The target was the Clan AA aspartic protease from Poribacteria bacterium.

Target sequence, possibly a single domain of the protein: MIIGKIRADQEAVIELEVVGLNHNEKVEVVIDTGFTGFLMLPSDLIKRLGLQLIGNRRAILGDGSPVSFDLYLAKVVWHGRTRDVPALGAKHDGALIGMSMLSGSRAVLEIVPNGTVTIAPLA

Starting nanobody, numbered sequentially along the chain: EVQLVESGGGLVQPGRSLTLSCAASGFTLSEYRPGWYRQAPGKQRELVAAIEDGITDYADSVKGRFTISRDNAKNSIYLQMNSLRPEDTALYYCAADDPRDYFKNYWGQGTQVTVSS

Folding the sequences together gives this model.
Amino acid sequence: MIIGKIRADQEAVIELEVVGLNHNEKVEVVIDTGFTGFLMLPSDLIKRLGLQLIGNRRAILGDGSPVSFDLYLAKVVWHGRTRDVPALGAKHDGALIGMSMLSGSRAVLEIVPNGTVTIAPLA
Amino acid sequence: EVQLVESGGGLVQPGRSLTLSCAASGFTLSEYRPGWYRQAPGKQRELVAAIEDGITDYADSVKGRFTISRDNAKNSIYLQMNSLRPEDTALYYCAADDPRDYFKNYWGQGTQVTVSS
Repeated sequence: MIIGKIRADQEAVIELEVVGLNHNEKVEVVIDTGFTGFLMLPSDLIKRLGLQLIGNRRAILGDGSPVSFDLYLAKVVWHGRTRDVPALGAKHDGALIGMSMLSGSRAVLEIVPNGTVTIAPLA
Repeated sequence: EVQLVESGGGLVQPGRSLTLSCAASGFTLSEYRPGWYRQAPGKQRELVAAIEDGITDYADSVKGRFTISRDNAKNSIYLQMNSLRPEDTALYYCAADDPRDYFKNYWGQGTQVTVSS
């Protein structure tokens, strides 16, 4: 079971361990149900961990403008196991997980100050 | 068998031009997001240029100097590199990303470009 919290700014966050070339780092990620992909990571973290560039994607932002994102192969600890997922390189600080990462899980958000977030596998 | 084969690399003087070519076989390049990537010694691989649905994207460091183009009849892409600088020295890769599958992407072996006096 993955445990997180509701921050004072009402973002639901968890800690995600990302496996790097020489070391691992734990990063706070925001659960974003409006993001249909897997993972978005800060560029500085990607560089520190030595994640491999595997491509590039063009996406359309909420205002309709096109943006190009670098695509990386990330290895994360998810439900106690390592998992390969695609990660987009964020243009800004911050990390997100999206609906593709959450697929196959039950997420419960107690949306109050310092409320709990739990993510458990289904079946 | 899927292949991407780059050609056209070499040693050139600063300020000169070079054209890279990439021929695809075993798949239709226009169904993918093909592009040019480069890796200089001691640096991470970076996107140089990509083309999808007639729309081009360029790295800031090459805008106005490099032009990506596509010839669907030859199943190929090209990179016209003008006003070359020593910092453009790198191994240049042709690659194509499947827009429908994040992990289905094809890469060539690369062609070396060296810009030096």

Nothing was measured in a lab: every structure and every outcome here is a computer model's prediction.

The first variant changed tyrosine 102 to proline in the binder's CDR3 loop, and it came out level with the starting design in the prediction. Tyr102 had rested against the target's Phe38, Arg57, Leu71 and Pro86, of which the much smaller proline reached only Pro86. Nearby, the binder's Asn105 gained a hydrogen bond to the backbone of target Ile54. That bond may have offset the loss, or the aromatic ring may have mattered less than its contacts suggested. The starting design remained the template, the best design so far and the base for the next substitution.

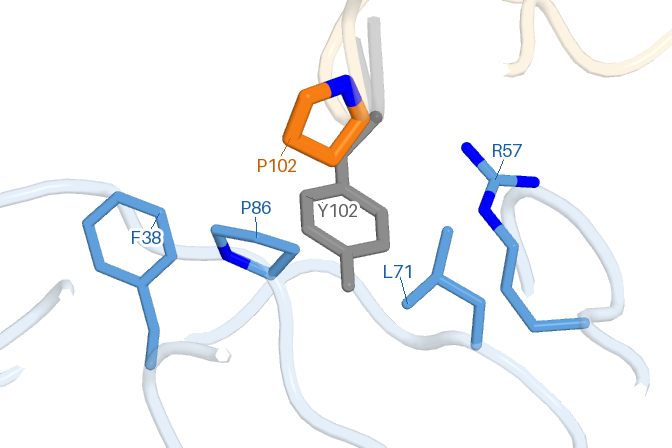
Tyrosine 102 to proline, with the old side chain in gray, the new one in orange, and target residues Phe38, Arg57, Leu71 and Pro86 in blue. In every panel, a dashed line is a polar contact in that particular model; the discussion ignores those that don't recur across predictions.

Changing aspartate 101 to glutamate, one position earlier in CDR3, made no appreciable difference to the prediction. Asp101 had only grazed the target's Arg57, whereas Glu101 formed a backbone hydrogen bond with it. The binder's Arg45 and Asn105 also picked up hydrogen bonds to the target backbone, at Leu53 and Ile54 respectively. Glutamate carries the same negative charge on a longer arm, which may be why the two were interchangeable. The substitution was not kept.

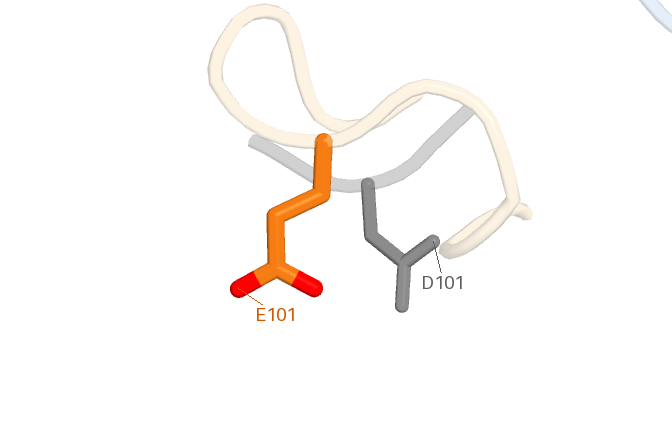
Aspartate 101 to glutamate, with no target residue near enough to be drawn.

A variant taking asparagine 105 to lysine, also in CDR3, was less likely to bind, by the model. Asn105 had made only glancing contact with target Ile54, while the lysine lay against that residue and hydrogen-bonded to its backbone. These added contacts did not explain the setback. One possibility is that a positive charge was unwelcome near a target strand that already carried Arg57 and Arg58.

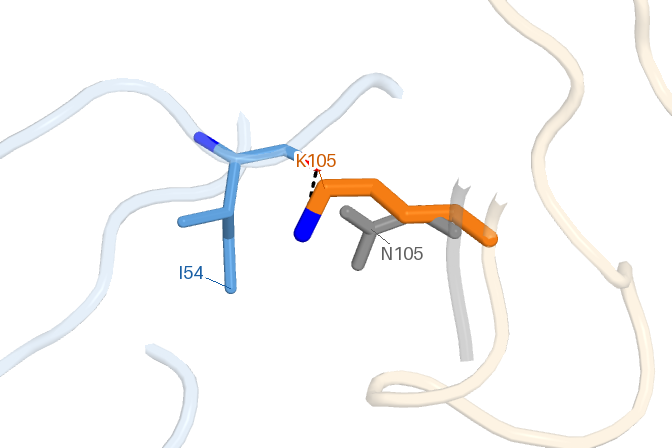
Asparagine 105 to lysine, beside the target's Ile54.

Switching the binder's tyrosine 102 to lysine came out behind the template in the prediction. The lysine still met the target's Phe38 and Pro86, added Gly37 and made a backbone hydrogen bond to Arg57, but it no longer reached Leu71. Its neighbor in the binder, Phe103, lost its hold on target Ile54 and Leu73. Since proline had been tolerated here, losing the ring was probably not the whole cause. A positive charge beside Arg57, or the disturbance of Phe103, seemed a likelier explanation.

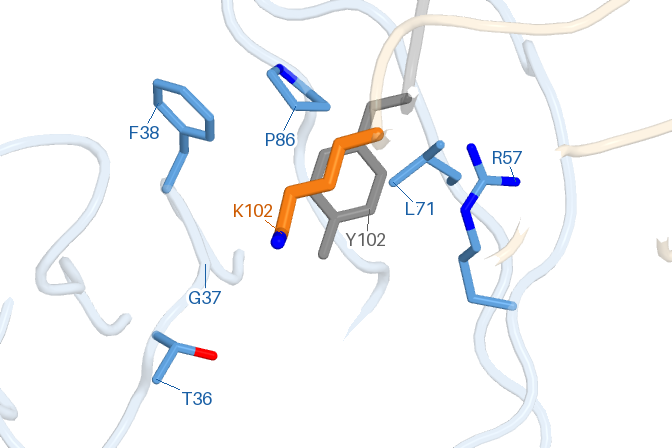
Tyrosine 102 to lysine, among target residues including Gly37, Phe38, Arg57, Leu71 and Pro86.

The substitution of aspartate 97 to tryptophan, near the start of CDR3, left the design far less likely to bind, by the model. Asp97 had sat against target Gly55, hydrogen-bonded to the backbone of Asn56 and formed a salt bridge with Arg57. With tryptophan there, the model could not place the binder on the target with confidence. A position so close to the target's backbone probably had no room for a bulky double ring.

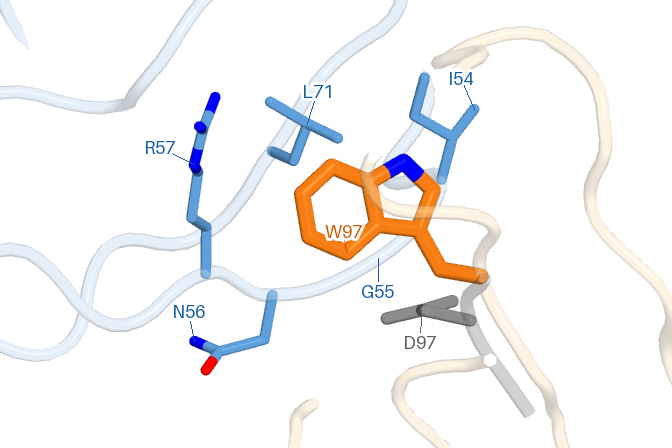
Aspartate 97 to tryptophan, with the target's Ile54, Gly55, Asn56, Arg57 and Leu71.

At the same position, aspartate 97 to serine came out ahead in the prediction. Serine kept the hydrogen bond to the backbone of target Asn56, while giving up the Gly55 contact and the salt bridge to Arg57. The surrounding interface shifted too. The binder's Tyr37 moved its hydrogen bond from the backbone of target Asn56 to that of Gly55, and binder Arg33 traded its bond to the Asn56 backbone for one to target Ser68. Binder Ile55 also came to rest against target Pro66.

The salt bridge was evidently dispensable, and a small, neutral hydroxyl may have let the two surfaces settle together more comfortably. The Ser97 variant became the template.

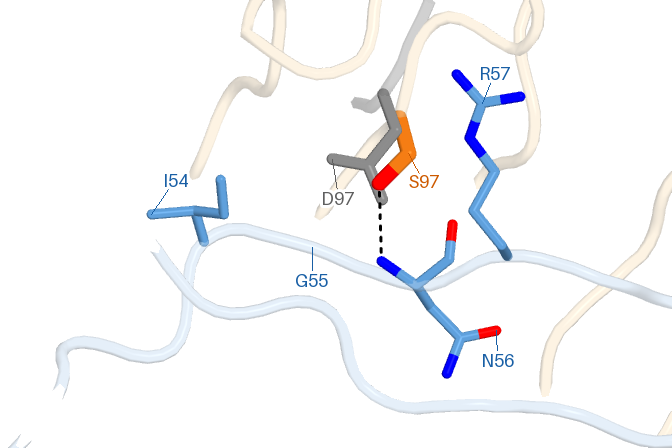
Aspartate 97 to serine, alongside the target stretch from Ile54 to Arg57.

On this new template, changing proline 99 to tryptophan in CDR3 put the design far behind in the prediction. Pro99 had made a backbone hydrogen bond to target Arg57, a residue that the tryptophan only brushed. The binder's Glu52 lost its contacts with target Arg58, and Tyr37 slipped back to its earlier hydrogen bond with the target's Asn56 backbone. Proline restricts the shapes a loop can take, so removing it may have let CDR3 drift out of position.

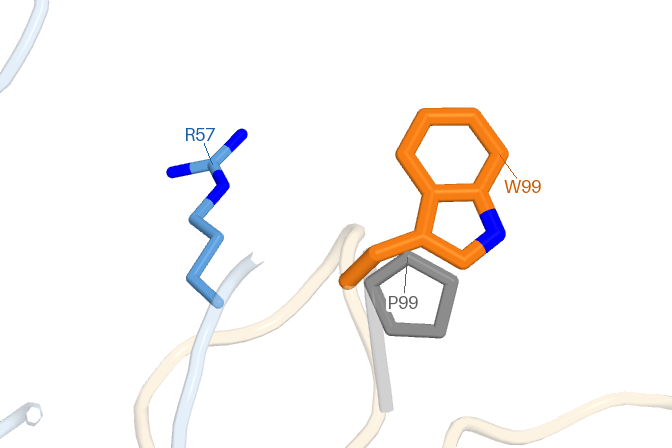
Proline 99 to tryptophan, next to the target's Arg57.

Taking the binder's proline 99 to glutamate also made binding much less likely, by the model. Again the backbone hydrogen bond from position 99 to target Arg57 disappeared, and although binder Asp98 formed one instead, that did not rescue the design. The links from binder Arg33 to target Ser68 and from binder Gln44 to target Lys47 were lost as well. A large aromatic and a flexible acid had now both fared badly, which pointed to the shape of proline itself as the useful feature.

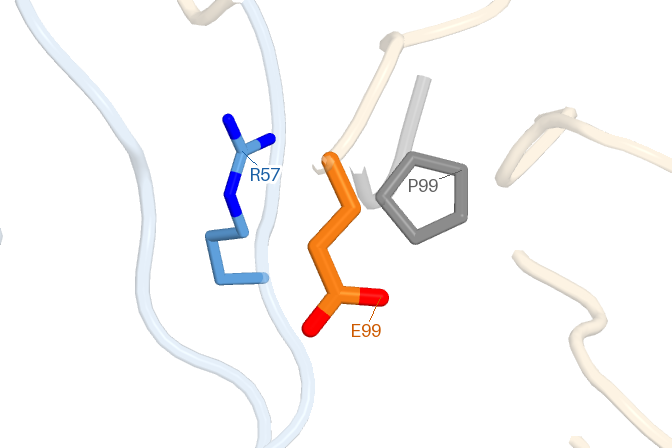
Proline 99 to glutamate, shown with target Arg57.

With a change of phenylalanine 103 to arginine in CDR3, the prediction fell far behind the template. Phe103 had nestled against a hydrophobic patch formed by the target's Leu73, Val85 and Pro86, and the arginine variant yielded no reliable bound arrangement. Burying a charged group on such a surface means stripping away its water with little in return, which probably accounted for the result.

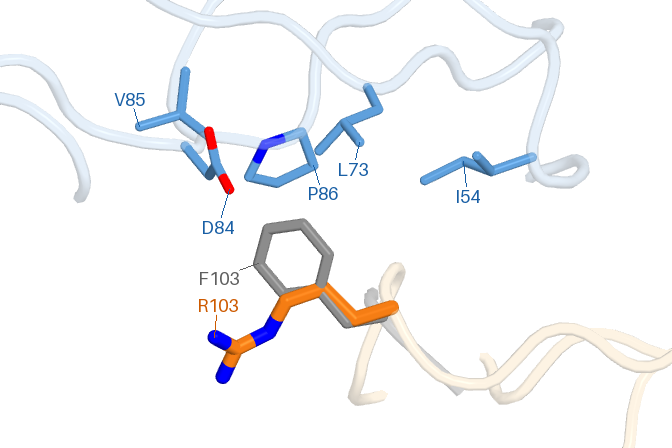
Phenylalanine 103 to arginine, with the variant laid onto the template's pose near target Ile54, Leu73, Asp84, Val85 and Pro86.

The variant that changed the binder's aspartate 101 to leucine was less likely to bind, by the model. Where the aspartate had lightly touched target Arg57, leucine found no lasting partner. In the binder's framework, Gln44 lost contact with target Lys47, and Arg45 exchanged its packing against target Leu53 for a hydrogen bond to that residue's backbone. Given that glutamate had been tolerated earlier, this position seemed to prefer an acidic or at least polar side chain, perhaps for a loose attraction to Arg57.

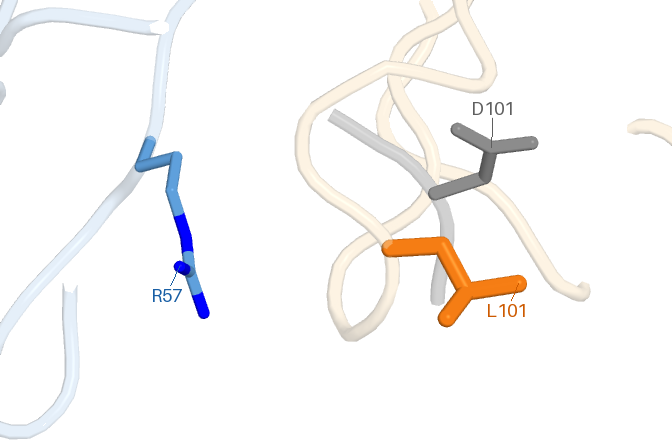
Aspartate 101 to leucine, near the target's Arg57.

In CDR1, arginine 33 to aspartate came out far behind in the prediction. Arg33 had stretched along the target's Asn56, Arg57 and Arg58, hydrogen-bonding to Asn56 and Ser68. It also sat close to the like charge of Arg58, so on charge alone an acid might have looked a better match. Yet the model found no convincing complex for the variant, suggesting that arginine's reach and hydrogen bonds outweighed any repulsion.

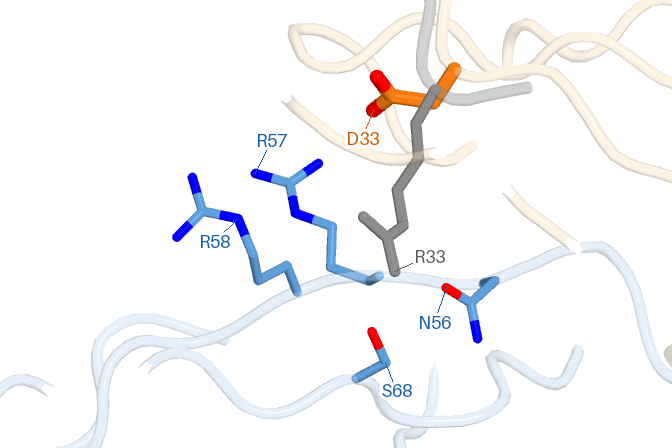
Arginine 33 to aspartate, facing target residues Asn56, Arg57, Arg58 and Ser68.

Changing the same arginine 33 to serine likewise left the binder far less likely to bind, by the model. Once more, no trustworthy placement on the target emerged. Because serine is neutral, aspartate's negative charge was unlikely to have been the only trouble. Both replacements were probably too short to lie along the target strand while reaching Asn56 and Ser68.

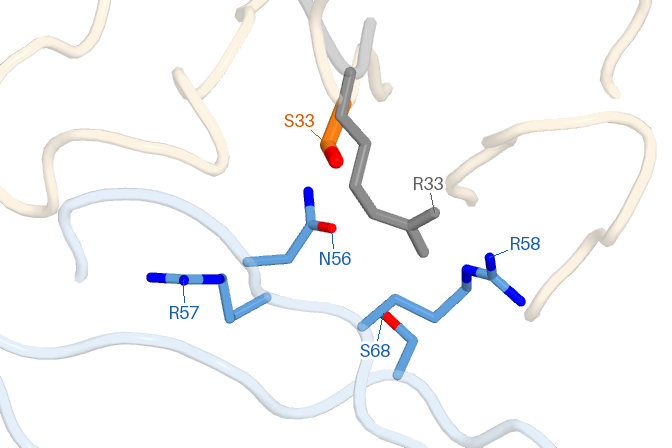
Arginine 33 to serine, with the target's Asn56, Arg57, Arg58 and Ser68.

In CDR2, isoleucine 55 to aspartate made the design more likely to bind, by the model. Ile55 had leaned on target Pro66. The aspartate preserved that contact and added a salt bridge to target Arg58. The gain plausibly came from giving this arginine an oppositely charged partner of about the same size as the residue it replaced. Asp55 joined Ser97 in the template.

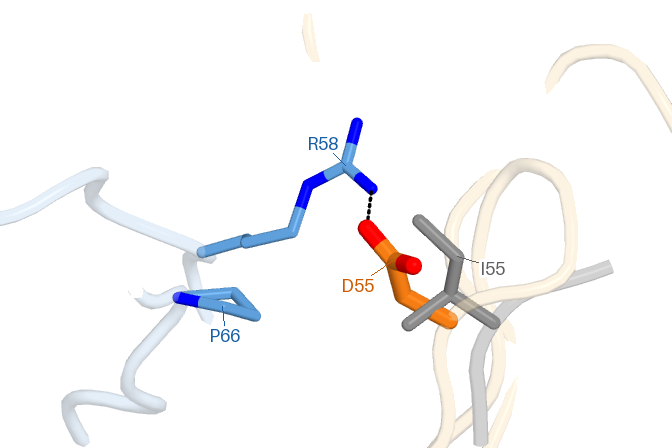
Isoleucine 55 to aspartate, beside target Arg58 and Pro66.

Back in CDR3, asparagine 105 to aspartate landed far behind the updated template in the prediction. In that template Asn105 lay against target Ile54, whereas the aspartate formed a salt bridge with Arg57 instead. Meanwhile the binder's Tyr37 lost its hydrogen bonds to the target's Gly55 backbone and to the Asn56 and Asp70 side chains, bonding to the Asn56 backbone in their place. The new charge pair may have pulled the interface out of a better arrangement, a reminder that a salt bridge can cost more than it brings.

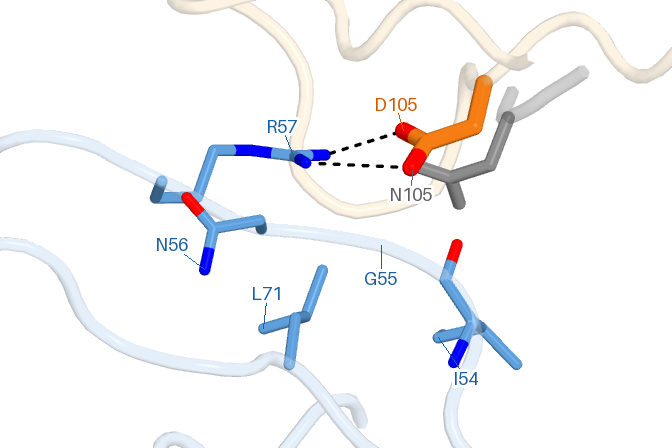
Asparagine 105 to aspartate, with target residues Ile54, Gly55, Asn56, Arg57 and Leu71.

When the substitution was asparagine 105 to tyrosine, the model rated binding less likely. The tyrosine kept the contact with target Ile54, but binder Arg33 lost its hydrogen bond to target Ser68. Binder Tyr37 again shifted its bonding from the target's Gly55 backbone and Asn56 side chain to the Asn56 backbone. With lysine, aspartate and tyrosine all trailing asparagine, the position appeared to suit a side chain that was both compact and uncharged.

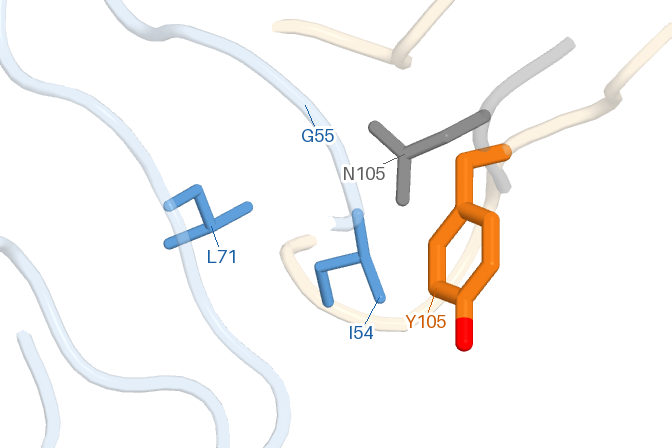
Asparagine 105 to tyrosine, near the target's Ile54, Gly55 and Leu71.

Changing proline 34 to alanine in CDR1 came out ahead in the prediction. Neither residue made a persistent contact with the target, so the effect was presumably indirect. The adjacent Arg33 gained packing against target Asn56, while the binder's Leu47 lost its contact with the same residue. Alanine's less constrained backbone may have helped Arg33 settle, though the contacts alone did not establish this. The substitution was kept.

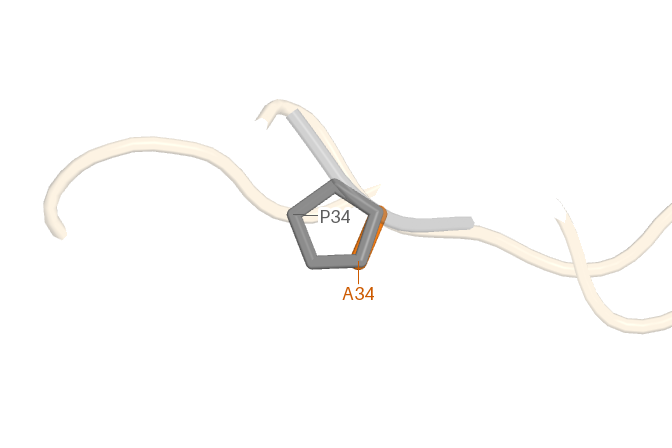
Proline 34 to alanine, with no target residue within drawing distance.

That variant was the best design overall. It combined aspartate 97 to serine, isoleucine 55 to aspartate and proline 34 to alanine, and it came out far ahead of the starting nanobody in the prediction, with a confidently modelled interface.

Final sequence: EVQLVESGGGLVQPGRSLTLSCAASGFTLSEYRAGWYRQAPGKQRELVAAIEDGDTDYADSVKGRFTISRDNAKNSIYLQMNSLRPEDTALYYCAASDPRDYFKNYWGQGTQVTVSS

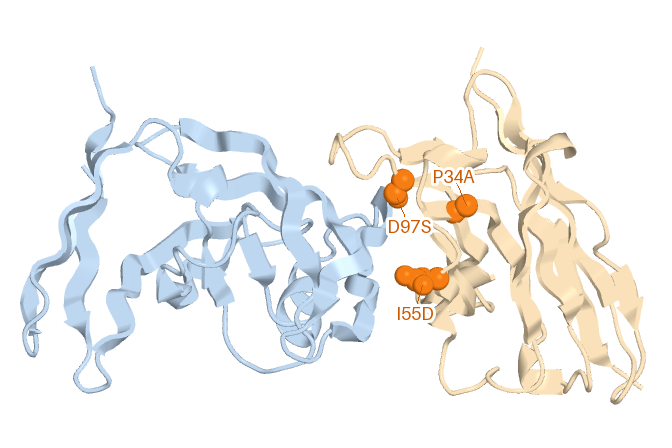
The whole final complex, with the target in pale blue, the binder in pale orange, and the substituted side chains Ala34, Asp55 and Ser97 as orange spheres.

Taken together, the predictions favored a binder that followed the target's strand from Ile54 to Arg58 with well-placed hydrogen bonds. On the binder, that meant a long arginine at 33, helped by alanine rather than proline at 34, along with a small, neutral serine at 97, a proline at 99 and a compact, uncharged asparagine at 105. The framework residues Tyr37 and Trp107 also lay along this strand and hydrogen-bonded to it, although neither was varied.

Around that core, the predictions favored acidic partners for target Arg58, supplied in the final design by Glu52, Asp53 and Asp55 in CDR2, of which only position 55 was tested. They also favored a hydrophobic ring at binder position 103 to cover the target's Leu73, Val85 and Pro86. Binder positions 101 and 102 allowed some latitude, accepting either acid at 101 and tyrosine or proline at 102.

The changes to avoid, by the model, were a positive charge at binder positions 102, 103 or 105, bulk at 97 or 105, a hydrophobic leucine at 101, a short side chain at 33 and the loss of Pro99. Even with the target's arginines close by, negative charge was favored only in the right place: it helped at 55, but at 33, 97, 99 and 105 the predictions preferred something else.